# Nanobody substitutions against a YolD-like protein

Target, a YolD-like family protein from Ammoniphilus oxalaticus: MIKDRGNIKWTSMMLAEHRGLLQQLEESARDVNPPVKSAEELAELAEQAAWALEQRRIVTISYWQNKRKQTTSGLIKQIDRRTQALMIVTECGGVSWIAAKTIFSFE

Starting nanobody, numbered sequentially along its chain: QVQLVEYGGGSVQAGGYLRLSCVASGSDFSSYAMGWYRQAPGKERELVASITRRGTTNYADSVKGRFTISRDNAKNTVYLQMNSLKPEDTAVYYCAASNVLEGGEKYWGQGTQVTVSS

This is the structural model for those sequences.
Amino acid sequence: MIKDRGNIKWTSMMLAEHRGLLQQLEESARDVNPPVKSAEELAELAEQAAWALEQRRIVTISYWQNKRKQTTSGLIKQIDRRTQALMIVTECGGVSWIAAKTIFSFE
Amino acid sequence: QVQLVEYGGGSVQAGGYLRLSCVASGSDFSSYAMGWYRQAPGKERELVASITRRGTTNYADSVKGRFTISRDNAKNTVYLQMNSLKPEDTAVYYCAASNVLEGGEKYWGQGTQVTVSS
Repeated sequence: MIKDRGNIKWTSMMLAEHRGLLQQLEESARDVNPPVKSAEELAELAEQAAWALEQRRIVTISYWQNKRKQTTSGLIKQIDRRTQALMIVTECGGVSWIAAKTIFSFE
Repeated sequence: QVQLVEYGGGSVQAGGYLRLSCVASGSDFSSYAMGWYRQAPGKERELVASITRRGTTNYADSVKGRFTISRDNAKNTVYLQMNSLKPEDTAVYYCAASNVLEGGEKYWGQGTQVTVSS
């Protein structure tokens, strides 16, 4: 039946475009904005990070990357004061550099 | 330049309590994050407790639930309340101040002895 075959083809093309738009909306709805931090909040994080480094304390950091909230746990091994970034080494030896301005929370 | 002087050390029996204070002079105390460190003979100096300029605290696992750090910016003083003391807490206790905006260098007090007998 031409109507069914035509409707199926046209409907499938509209559904593909509709699904593409819905996927874009769904993906953007999951996007997270980066944190906004004052200079005082950044100094607070720097204070906490410096002491965690000295203490050799395992920290848990929630941070923004690729439009998503990410979480990592490990030891702070280095703090780069020029870039205001933390080097985190996980228990498995993985290395991450996390900019302080991207941090949502610091345990 | 900030100068730090510790008070309140002494000898106490296990299970007892002491309150240390550290009085700062010579600079704006409220611009410093503060910490208490301790060093027992033959051991490394270790951070016991810290408090940020905004009052966020952190503790070594060995003292959590027993020690409390606090600050009083009006009196230029940081305190360490030490409860349920153990012989393992015996050490010289040092007050430290740092300002990350000034490169993070620490200023140290001369220390006060805490001795906990069993």

All structures and outcomes here are computed predictions, and none has been confirmed by experiment.

## Trial 1: A33R

How does A33R affect the binder's predicted recognition of the target?

Result: Recognition suffers greatly. In CDR1, A33 rests against the target's helical residues E47 and W51. With arginine, the complex cannot be modelled reliably. Its charge could suit E47, but it probably lacks room.

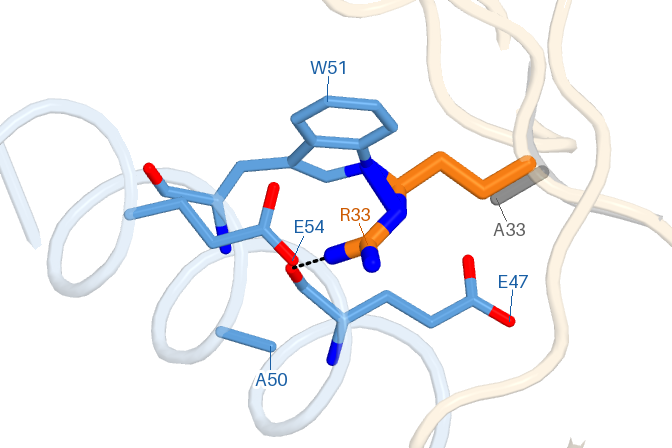
A33R near target E47, A50, W51 and E54, with the old side chain gray, the new one orange and the target blue. The close-ups each come from a single predicted structure, whose polar contacts are dashed; the text goes by what most predictions agree on, which may be fewer bonds.

## Trial 2: S50K

Is the S50K variant predicted to bind more strongly or weakly than the starting design?

Result: Far more weakly. S50 in CDR2 lies against target W51, and lysine leaves no dependable binding position. A long, charged side chain probably fits poorly against that aromatic ring.

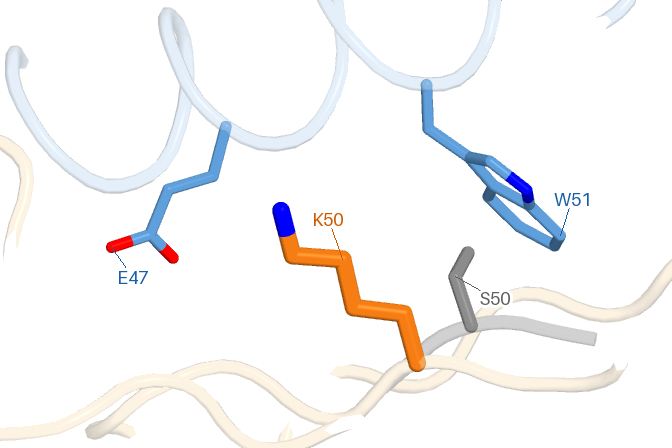
S50K beside target E47 and W51.

## Trial 3: T52I+Y59F+G104S

Weaker or stronger in the prediction: the binder with T52I+Y59F+G104S?

Result: Much weaker, with no trustworthy arrangement. In CDR2, T52 hydrogen-bonds to target E44 and touches E47, while Y59 bonds to target Q55 through its backbone. G104 in CDR3 has no consistent contact. Isoleucine lacks the hydroxyl that bonds to E44, a plausible cause, though not an isolated one.

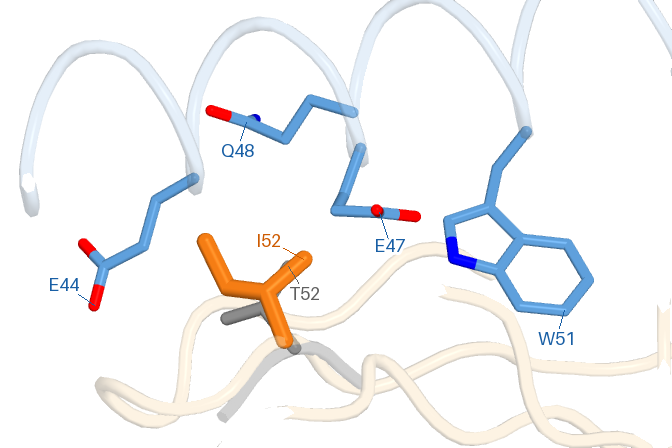
T52I near target E44, E47, Q48 and W51.

## Trial 4: T52W+S98K+G104L

If the binder carried T52W+S98K+G104L, would its predicted binding get stronger?

Result: No, it would weaken sharply, and its placement becomes uncertain. Tryptophan replaces the small threonine bonded to target E44, and lysine replaces a CDR3 serine that grazes target W51. All three substitutions add bulk, so crowding is plausible.

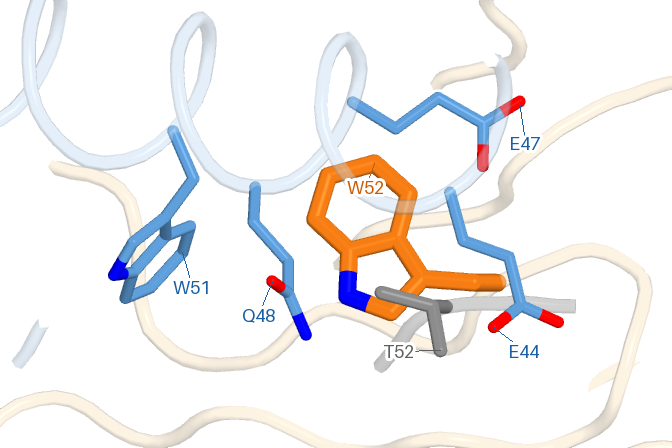
T52W near target E44, E47, Q48 and W51.

## Trial 5: M34L+T52S+G103F

How is the M34L+T52S+G103F variant predicted to fare against the starting design?

Result: It fares far worse, with no convincing complex. M34 in CDR1 only brushes target W51, as G103 in CDR3 does the target's loop residue R81. Serine keeps the hydroxyl of T52 but drops its methyl group. These contacts do not single out a cause.

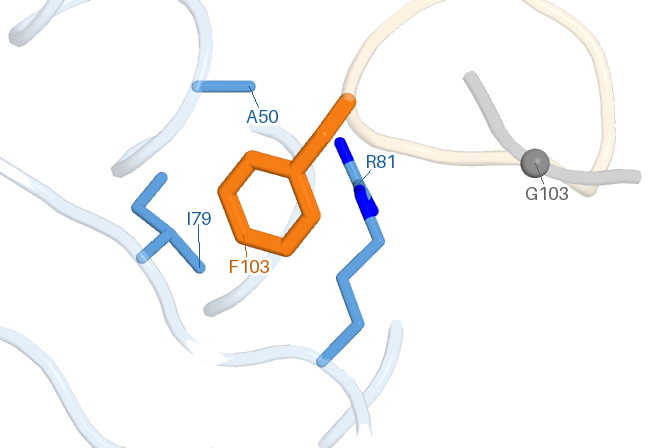
G103F near target A50, I79 and R81, with the variant overlaid on the earlier design's pose.

## Trial 6: M34F+R53K+K106V

What does M34F+R53K+K106V do to predicted recognition?

Result: Recognition suffers badly, and no reliable arrangement emerges. R53 in CDR2 forms a salt bridge with target E47, and K106 in CDR3 forms one with target E54. Lysine keeps a positive charge at 53, but valine removes it at 106. That loss may contribute, as may the bulkier F34 near target W51.

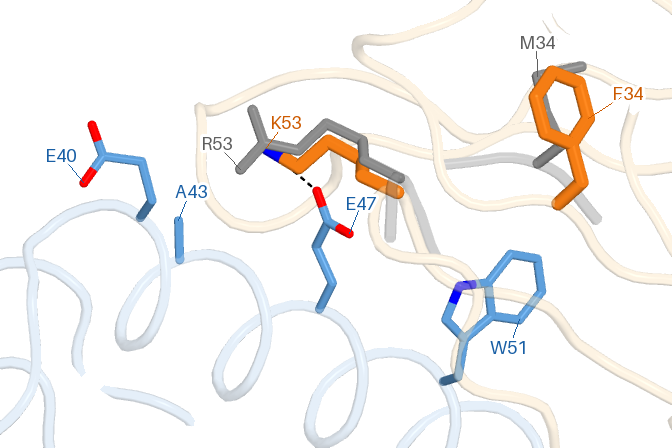
R53K and M34F near target E40, A43, E47 and W51.

## Trial 7: A33S+T56P+N58A

Is the A33S+T56P+N58A variant a stronger or weaker predicted binder than the starting design?

Result: Much stronger, making it the best design so far. S33 keeps alanine's contacts with target E47 and W51 and adds hydrogen bonds to both. In CDR2, P56 touches target E44 but loses threonine's hydrogen bond to it, and A58 gives up asparagine's bonds to target Q55 and R57.

The binder's framework residue L47 gains contact with target E54 and a backbone hydrogen bond to Q55, while its T52 reaches target Q48. Serine's small hydroxyl is an appealing explanation, but the gain belongs to the combination. All three substitutions carry forward.

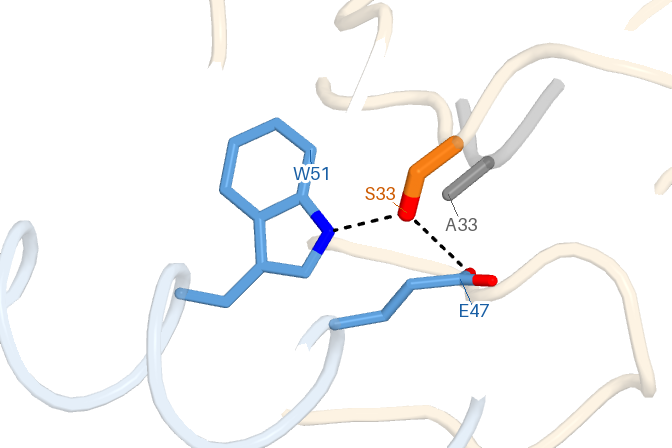
A33S beside target E47 and W51.

## Trial 8: S50K+R53S+P56F

Weaker or stronger than the best design so far, as modelled: the binder with S50K+R53S+P56F?

Result: Far weaker, and it docks differently. K50 leaves target W51 for salt bridges with E40 and E44. S53 hydrogen-bonds to target E47 but loses the salt bridge, and F56 lies against target A43, A46, E47 and R81 instead of E44. The new contacts apparently cannot make up for the old fit.

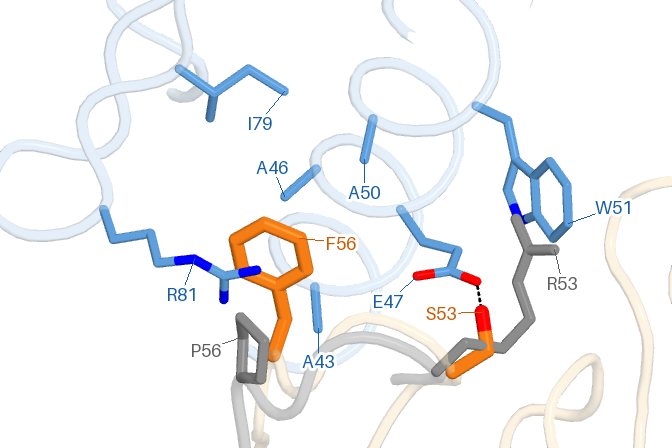
P56F and R53S near target A43, A46, E47, W51 and R81, with the old binder overlaid on the new pose.

## Trial 9: R54E

If the binder carried R54E, would its modelled binding get stronger?

Result: No, it would weaken. Both arginine and glutamate at this CDR2 position touch target E44, so contacts alone do not explain the drop. A negative charge is probably repelled by the target's E40, E41 and E44.

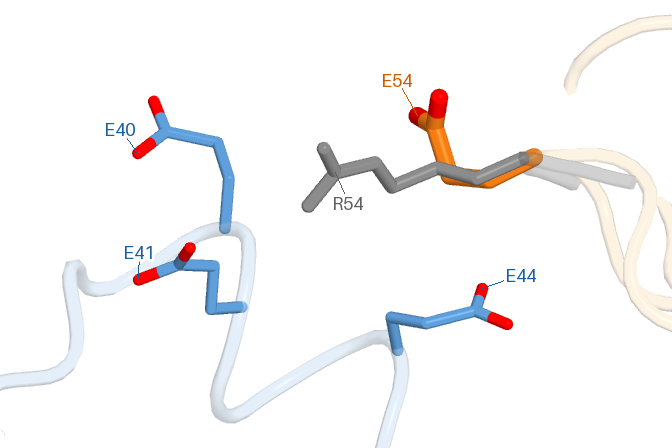
R54E near target E40, E41 and E44.

## Trial 10: S33Y+V100T+G103P

How is S33Y+V100T+G103P expected to fare against the best design so far?

Result: It fares much worse, with no credible binding position. Tyrosine puts a large ring where S33 bonds to target E47 and W51, echoing the bulk of A33R. Threonine adds polarity where V100 in CDR3 meets target A46 and E47, and proline may constrain that loop. Any of these could contribute.

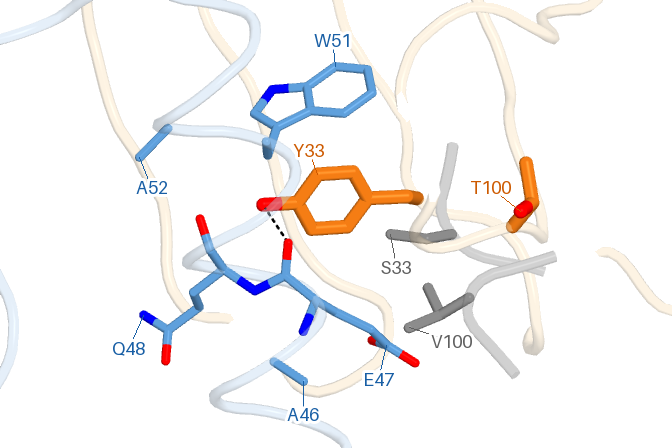
S33Y and V100T near target A46, E47, Q48, W51 and A52.

## Trial 11: P56T

How does P56T affect predicted recognition?

Result: Recognition improves, and this becomes the best design so far. Proline only rests against target E44, whereas the restored threonine hydrogen-bonds to it and touches target Q48. A hydroxyl seems to suit this acidic neighbour. The earlier gain therefore did not need proline, and A33S+N58A carries forward.

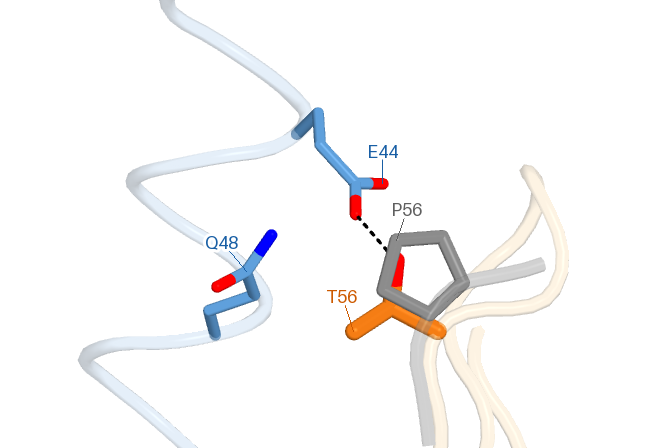
P56T beside target E44 and Q48.

## Trial 12: S50G

Is the S50G variant predicted to be stronger or weaker than the best design so far?

Result: Weaker. Glycine hardly reaches target W51, which serine lay against. The binder's T52 and A58 now meet that ring, and Y59 gains a backbone bond to target Q55. However, S33 loses both hydrogen bonds and framework residue Y37 loses contact with the ring. Serine seems to fill a small space that glycine leaves empty and lysine overfills.

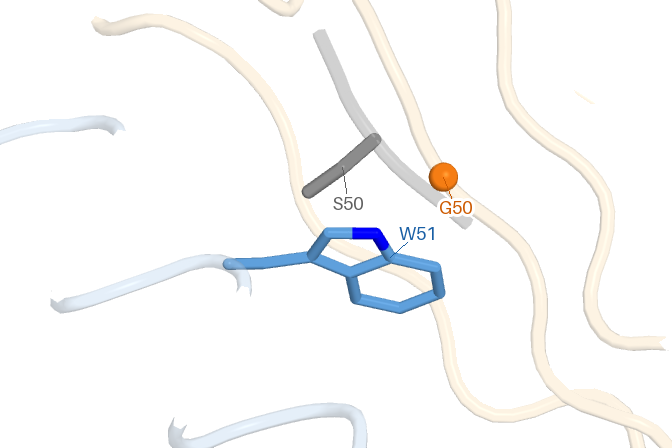
S50G beside target W51.

## Trial 13: S33T

Weaker or stronger by prediction: the binder with S33T?

Result: Much weaker, and the complex becomes uncertain. Threonine keeps a hydroxyl like the one serine offers target E47 and W51, but adds a methyl group. Even this small branch appears to be too much.

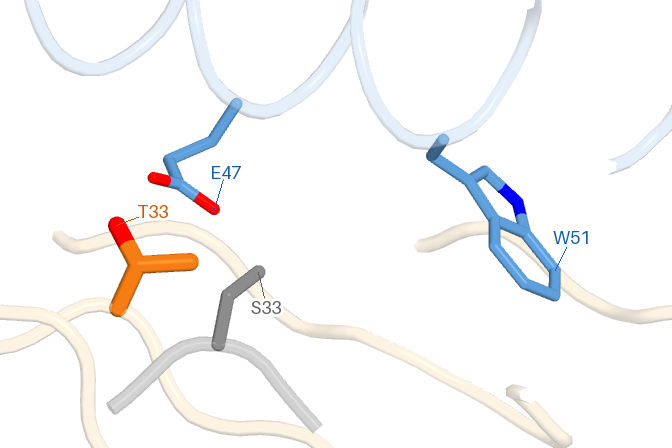
S33T beside target E47 and W51.

## Trial 14: S33I

If the binder carried S33I, would its expected binding get stronger?

Result: No, it would weaken greatly, with no dependable placement. Isoleucine cannot make serine's side-chain hydrogen bonds to target E47 and W51. Since alanine is tolerated without a hydroxyl and threonine is not tolerated with one, size is the likelier problem.

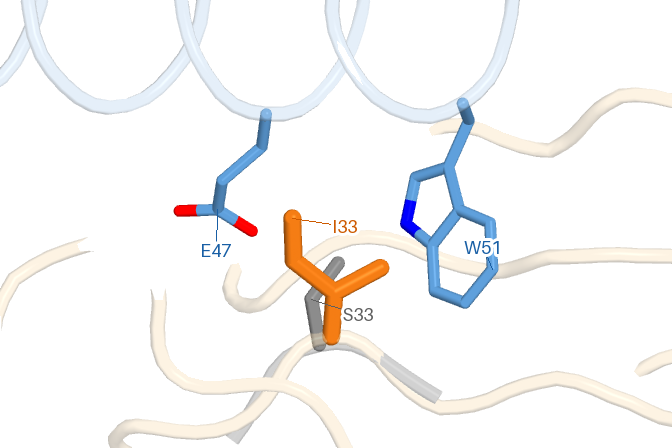
S33I near target E47 and W51, with the variant overlaid on the earlier design's pose.

## Trial 15: G103N

How does G103N fare in the prediction against the best design so far?

Result: It fares about equally and is not kept. Glycine only skims target R81, and asparagine makes no lasting contact. This CDR3 position seems to contribute little directly.

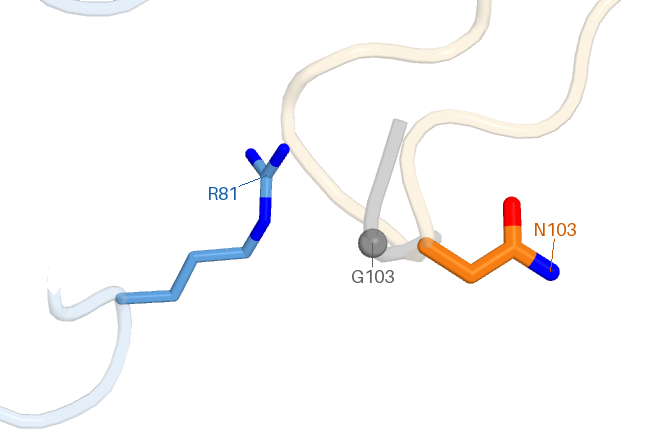
G103N near target R81.

## Trial 16: R53G

What is the effect of R53G on predicted recognition?

Result: Recognition suffers. Glycine keeps the backbone hydrogen bond to target E47 but loses arginine's salt bridge and side-chain contact. The binder's S33 also loses its bond to E47, and S98 its contact with target W51, although V100 gains contact with target A46. Arginine probably both anchors E47 and steadies nearby contacts.

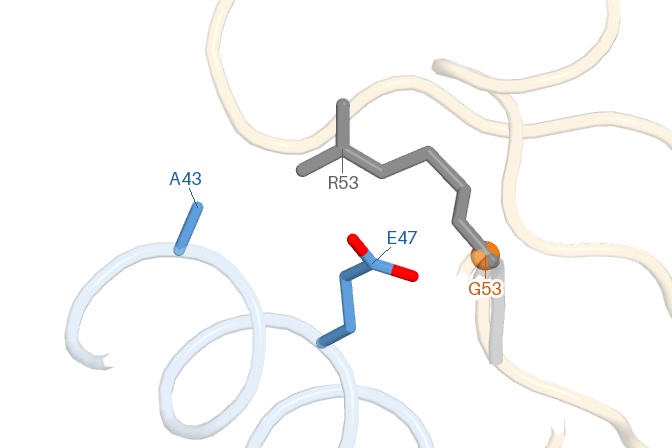
R53G near target A43 and E47.

## What this target wants from a binder

The best design overall carries A33S+N58A and is predicted to bind far better than the start, with a confidently modelled interface.

Final sequence: QVQLVEYGGGSVQAGGYLRLSCVASGSDFSSYSMGWYRQAPGKERELVASITRRGTTAYADSVKGRFTISRDNAKNTVYLQMNSLKPEDTAVYYCAASNVLEGGEKYWGQGTQVTVSS

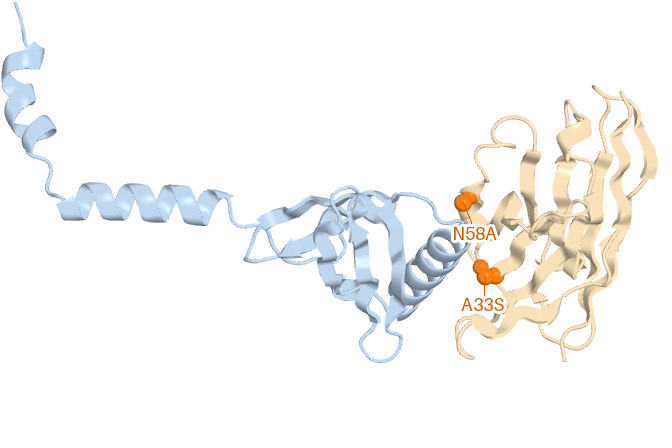
The final complex, with the target pale blue, the binder pale orange and the side chains that differ from the start as orange spheres.

The predictions favor a close fit around target W51, with hydrogen bonds and positive charges for the helical glutamates E44, E47 and E54. Serine is favored at binder positions 33 and 50, while the binder's Y37, L47, S98 and K106 also surround the tryptophan. Alanine at 58 accompanies the gain, though its share is not separated from that of S33.

The favored design meets target E44 with the hydroxyls of T52 and T56, target E47 with R53 and S33, and target E54 with K106 and Y37. Single substitutions support threonine at 56 and arginine at 53, whereas T52 and K106 are changed only in combinations.

The predictions disfavor branched or large side chains at binder position 33, lysine or glycine at 50, glycine at 53 and a negative charge at 54.